# Side-chain replacements in an interleukin-18 minibinder

The target is human interleukin-18, an inflammatory cytokine. All structures and binding effects described here are computed, not measured.

Target sequence: YFGKLESKLSVIRNLNDQVLFIDQGNRPLFEDMTDSDCRDNAPRTIFIISMYKDSQPRGMAVTISVKCEKISTLSCENKIISFKEMNPPDNIKDTKSDIIFFQRSVPGHDNKMQFESSSYEGYFLACEKERDLFKLILKKEDELGDRSIMFTVQNED

Starting design, 76 residues: SLEKEFERMMKQLRKDFDKNVKKIKKKKDRKELEEEFEDLYELMEKEVEEAGEVTEKHLQMVRQVADYFRLMIQFN

In silico complex, binder last:
């Protein structure tokens, strides 16, 4: 089970320093932004990371939400990344959840983070280029050092 | 030896945890994390004891637990 503890406001970037944001269609995308651009696009660039106590510690259990007019929470249901309109719940009785990711440091790089799905072992949040868009997806890790599953998390609190 | 390295890593883990957990301002959150630490610390010792030897997987387990508590403390 998971029990909600603390929340922090963060800006999330891939390793090319592109900023994660929610577009007008609620799609999670990455884009090059100056600090001014990032501020001007708030709250769509500001993510609420909520930490959960885990009955089986497998990394720092988190949910990732954004508050535009309503709060939406990142889900990997059916291995499809989407934001669903819901508050991060206070308690989750299951040991796996489509909204819980395990945040871990990249070995050797304490300032780079990976987010593994609690529902799909070995699947991580990743940035994937598709045509002219950089999308947040769920990806199965199949090689060490895959930079597409690595992010920086900047605390805005 | 792997046994000596495990002992060194466990001592360092506890030292770092005891130092850093004081940064958590809310007493309830700090106490809960301290309890979790002691539970995991004992579990790691029992896993090595049951295995009868220290392996590289045990050393990696200690590294993963260290990363976990470092992140949990930083988050609070």

The binder sits mainly on its helix 3. There, F75 rests among target strand residues E6, S7, K8, I49, M51 and M60, and L71, M72 and Y68 also meet target M60. Binder D67 and R70 hydrogen-bond to target S105, and R70 forms a salt bridge with target D110. On helix 2, L40 touches target loop residue P57, while D29 lies near the similarly charged target E6. This design is the first lead.

## 1. E36W/F75L

Predicted affinity after E36W/F75L is reduced. Binder E36 only grazes target D54 and P57, whereas F75 has broad contacts. The variant cannot be placed reliably, so loss of the ring is only a plausible cause.

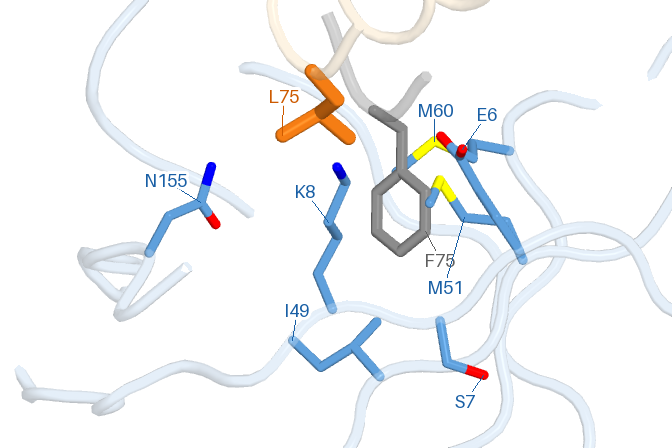
F75L beside target K8, I49, M51 and M60, with the old side chain gray, the new one orange and target residues blue. Only one of the repeated predictions is pictured each time, with dashes for its possible hydrogen bonds; the text counts only contacts that most of the models share.

## 2. K26F/F75S

K26F/F75S is modelled as affinity-reducing. Binder loop residue K26 has no steady contact to lose, but small, polar serine probably cannot cover the surface beneath F75. The new binding geometry is uncertain.

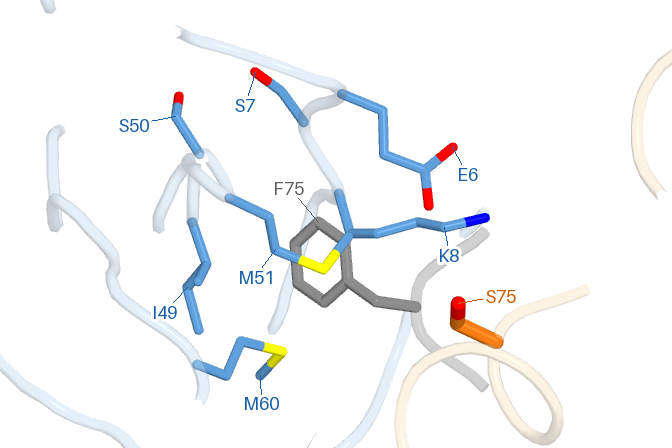
F75S beside target K8, I49, M51 and M60.

## 3. L40F/F75T

Relative to the current lead, L40F/F75T weakens the predicted interaction. It enlarges the residue facing target P57 and shrinks the one facing target I49 and M51. No dependable placement emerges, and the effects cannot be separated.

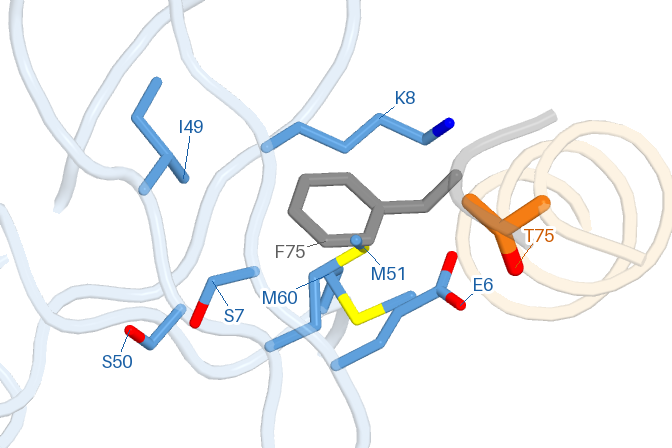
F75T beside target I49, S50, M51 and M60.

## 4. L71D/F75L

Computed affinity falls after L71D/F75L. In the lead, both binder residues touch target M60. Burying aspartate's charge there would probably be costly, although the variant's contacts are unresolved.

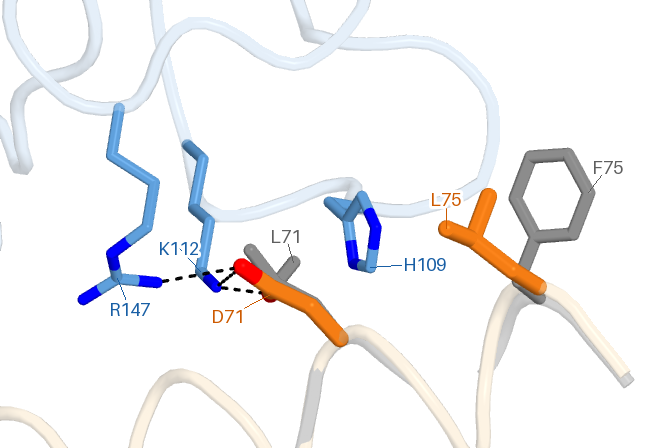
L71D/F75L with target H109, K112 and R147, the old binder overlaid on the new pose.

## 5. Y68F/L71N

The prediction for Y68F/L71N is affinity-reducing. Binder position 68 loses its hydroxyl, and a polar amide replaces the leucine against target M60 and M113. Poorer hydrophobic packing is a reasonable inference, but the modelled complex is unreliable.

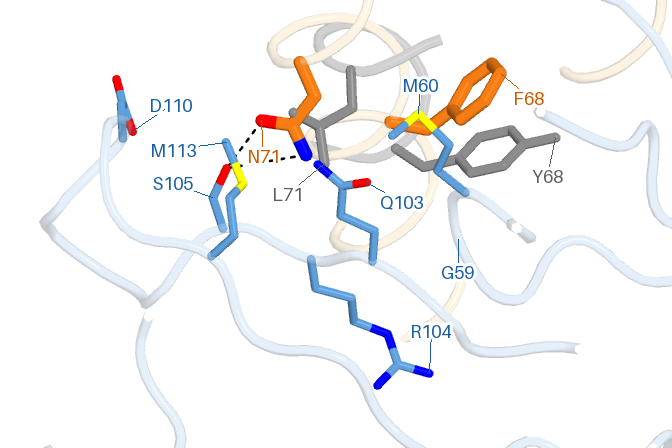
Y68F/L71N with target G59, M60, R104 and M113.

## 6. L71V/M72Y

L71V/M72Y is expected to bind more weakly than the current lead. Valine has less reach than binder L71, and tyrosine is bulkier and stiffer than M72, which lies against target M51 and M60. Either could spoil the fit; the new arrangement remains unsettled.

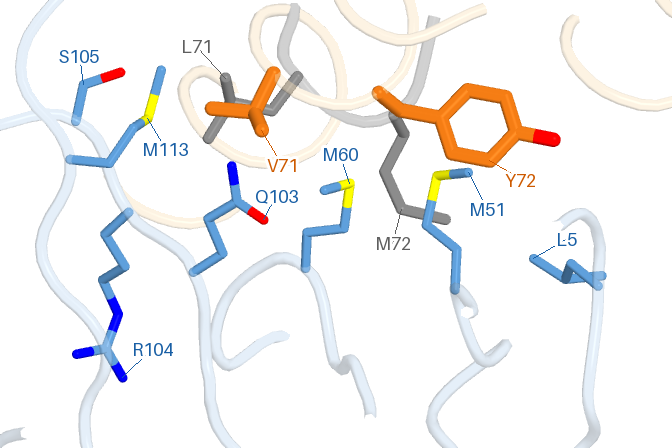
L71V/M72Y with target M51, M60, R104 and M113.

## 7. K26H/F75Q

Predicted affinity drops after K26H/F75Q. Binder K26 has no regular partner, while glutamine puts a polar group in place of the ring on target I49 and M51. That probably suits the patch poorly, though no trustworthy pose shows it.

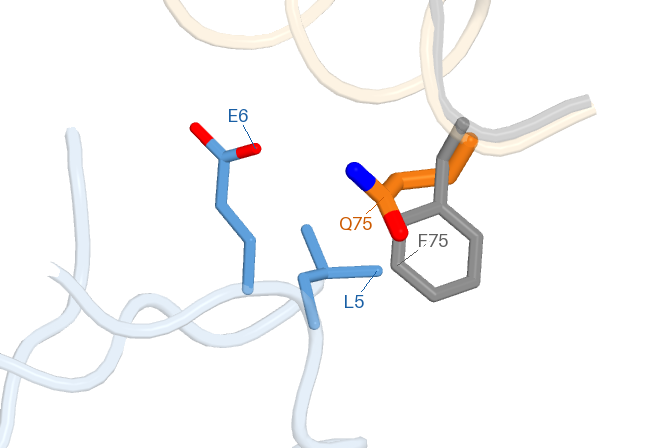
F75Q with target L5 and E6, the old binder overlaid on the new pose.

## 8. E36L/L40Y

E36L/L40Y is modelled as strongly affinity-enhancing. Binder L36 lies against target K53, where glutamate only brushed D54 and P57. Binder Y40 keeps leucine's contact with target P57 and adds a hydrogen bond to the target D54 backbone.

Binder M44 and E47 also reach target P57, and D29 no longer sits close to target E6, although L71 and M72 give up some packing. The pair appears to anchor helix 2 better, and this design becomes the current lead.

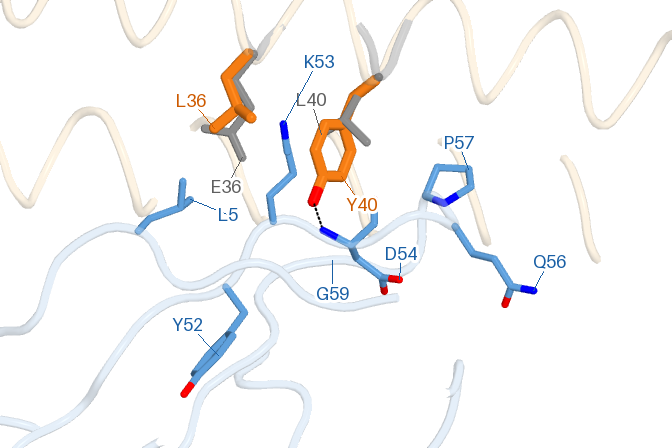
E36L/L40Y with target K53, D54 and P57, the old binder overlaid on the new pose.

## 9. Y40T/V65Y

Against the current lead, Y40T/V65Y makes the predicted interaction much weaker. Binder T40 lacks the hydrogen bond to target D54, and both new residues merely skim target P57, where their predecessors packed. The binder shifts and its L36 leaves target K53, suggesting a looser hold around this loop.

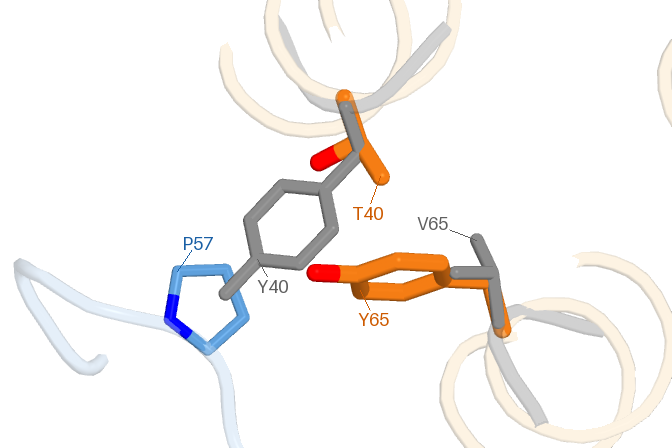
Y40T/V65Y with target P57, the old binder overlaid on the new pose.

## 10. D29L/Q64L

Computed affinity improves after D29L/Q64L. Binder D29 has no steady contact in the lead, whereas L29 rests against target E6, plausibly helped by the absence of charge. Binder L64 gives up glutamine's hydrogen bond to target R104 but packs against both R104 and R58, whose long side chains offer nonpolar surface. Binder K26 also gains a salt bridge to target E6. Both replacements carry forward.

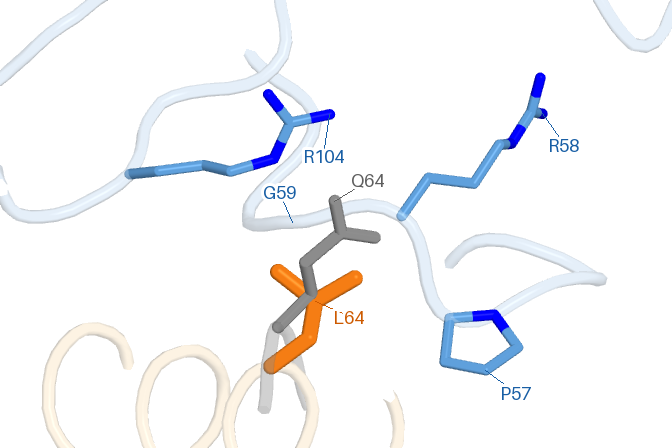
Q64L with target P57, R58, G59 and R104.

## 11. E32M/Y40I

The prediction for E32M/Y40I is strongly affinity-reducing. Binder M32 touches target L5 and K53 but cannot keep the salt bridge to K53. Binder I40 retains target P57 while losing Q56 and the hydrogen bond to D54. Nonpolar contact apparently fails to make up for these polar links.

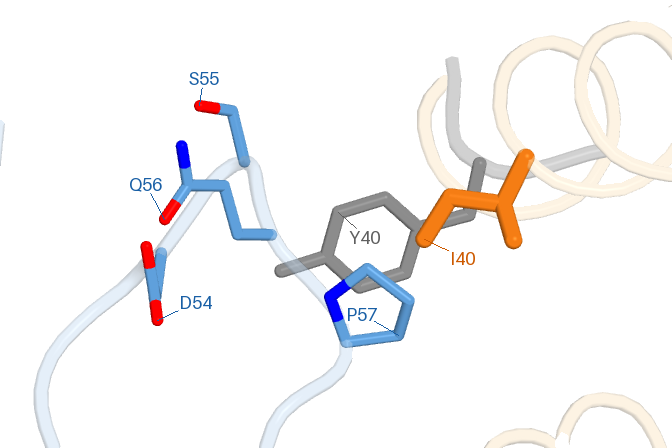
Y40I with target D54, S55, Q56 and P57.

## 12. Y68A/R70Y

Relative to the current lead, Y68A/R70Y strengthens the predicted interaction. Binder A68 still touches target G59 but loses M60 and a hydrogen bond to the target Y52 backbone. Binder Y70 only grazes target D110, without arginine's salt bridge or its hydrogen bond to target S105.

These losses do not explain the gain. The binder may settle better overall, since Y40 gains packing with target D54, and F75 with target E6 and S7 while leaving V153. This design becomes the current lead.

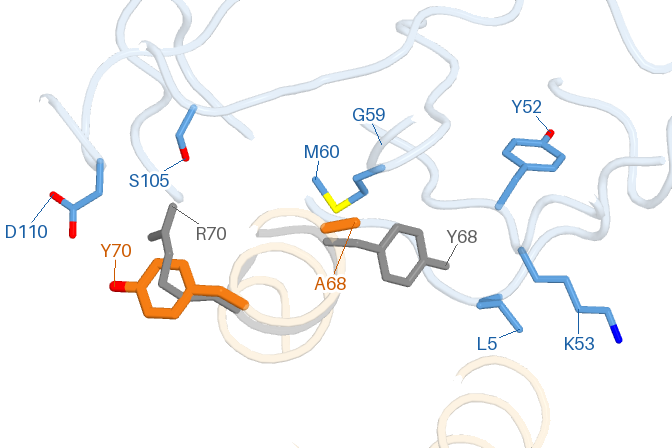
Y68A/R70Y with target Y52, G59, M60, S105 and D110.

## 13. E45L/F75L

Expected affinity after E45L/F75L is reduced. Binder position 45 has no steady contact before or after. Binder L75 holds target M51 and M60 but misses E6, S7, K8 and I49, suggesting that leucine covers too little of the patch.

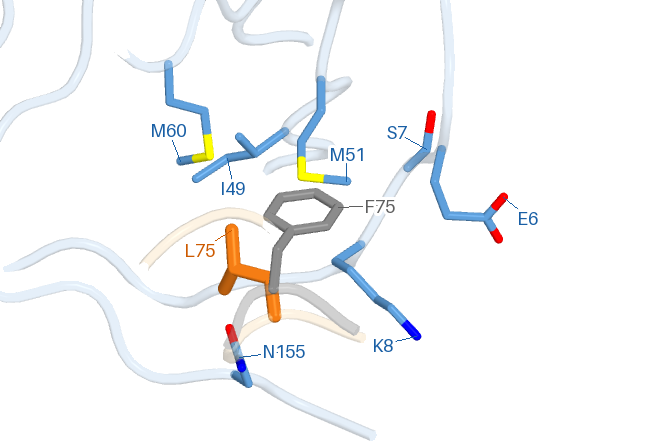
F75L with target E6, S7, K8, I49, M51 and M60.

## 14. D67I/M72Y

D67I/M72Y is computed to be strongly affinity-reducing. Isoleucine's side chain cannot reproduce the hydrogen bonds from binder D67 to target S105, and tyrosine may crowd target M51 and M60. With the variant's placement in doubt, both explanations are tentative.

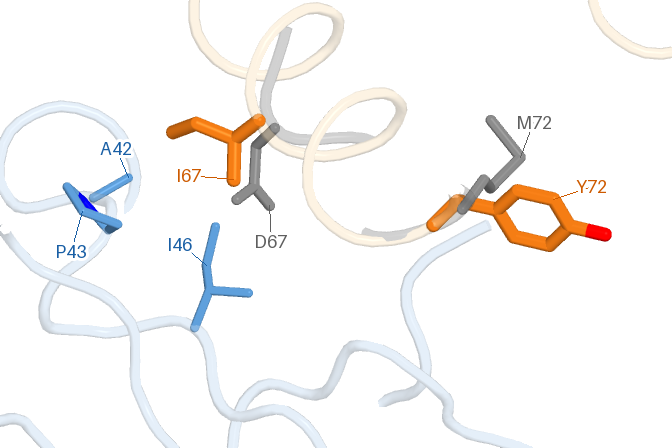
D67I/M72Y with target A42, P43 and I46, the old binder overlaid on the new pose.

## 15. Y40M/M61K

Compared with the current lead, Y40M/M61K weakens the modelled interaction. Binder M40 lies along target S55, Q56 and P57, without tyrosine's hydrogen bonds to the D54 and Q56 backbone. Binder K61 newly reaches target P57, while L64 loses target R58. Packing along this loop seems a poor substitute for hydrogen bonding.

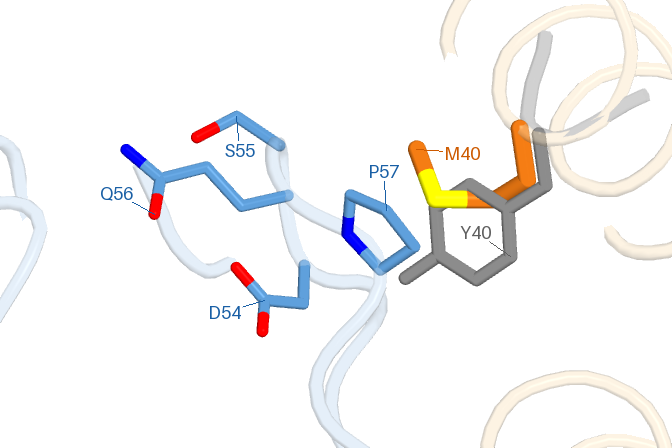
Y40M with target D54, S55, Q56 and P57.

## 16. L29H/Y40S

Predicted affinity declines after L29H/Y40S. Binder H29 trades leucine's contact with target L5 for packing and a hydrogen bond with target E6. Binder S40 loses the backbone hydrogen bonds and scarcely reaches target P57. The salt bridges from binder K26 and E32 also disappear, and together the losses probably outweigh the new bond.

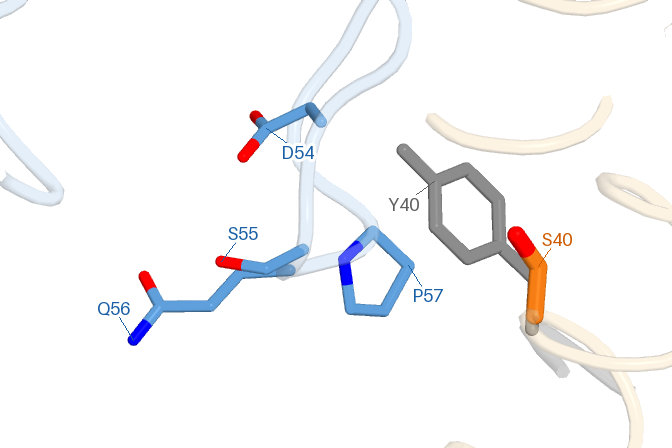
Y40S with target D54, S55, Q56 and P57.

## What the target wants from a binder

Design 12 ranks best overall. It carries D29L/E36L/L40Y/Q64L/Y68A/R70Y and is predicted to bind far better than the start.

Final sequence: SLEKEFERMMKQLRKDFDKNVKKIKKKKLRKELEELFEDYYELMEKEVEEAGEVTEKHLQMVRLVADAFYLMIQFN

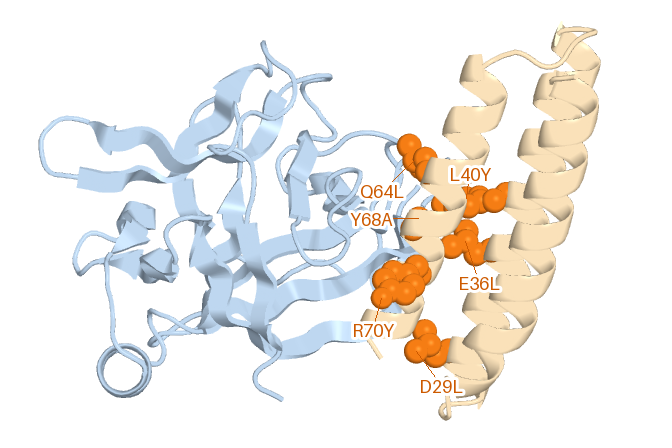
The final complex, with the target pale blue, the binder pale orange and side chains that differ from the start as orange spheres.

On helix 3, the predictions favor phenylalanine at 75, leucine at 71 and methionine at 72 over the hydrophobic patch of target I49, M51, M60 and M113. Aspartate at 67 supplies hydrogen bonds to target S105. On helix 2, they favor tyrosine at 40, which both packs against target P57 and hydrogen-bonds to the nearby backbone.

Leucines at binder 29, 36 and 64 appear to suit the surrounding surface, alongside salt bridges from binder K26 to target E6 and binder E32 to target K53. Binder 68 can be small and 70 uncharged, at least in combination.

The predictions disfavor designs with smaller or polar residues at binder 71 or 75, tyrosine at 72, or loss of Y40, E32 or D67. Because replacements come in pairs, each single-position preference is an inference, best supported at 40 and 75.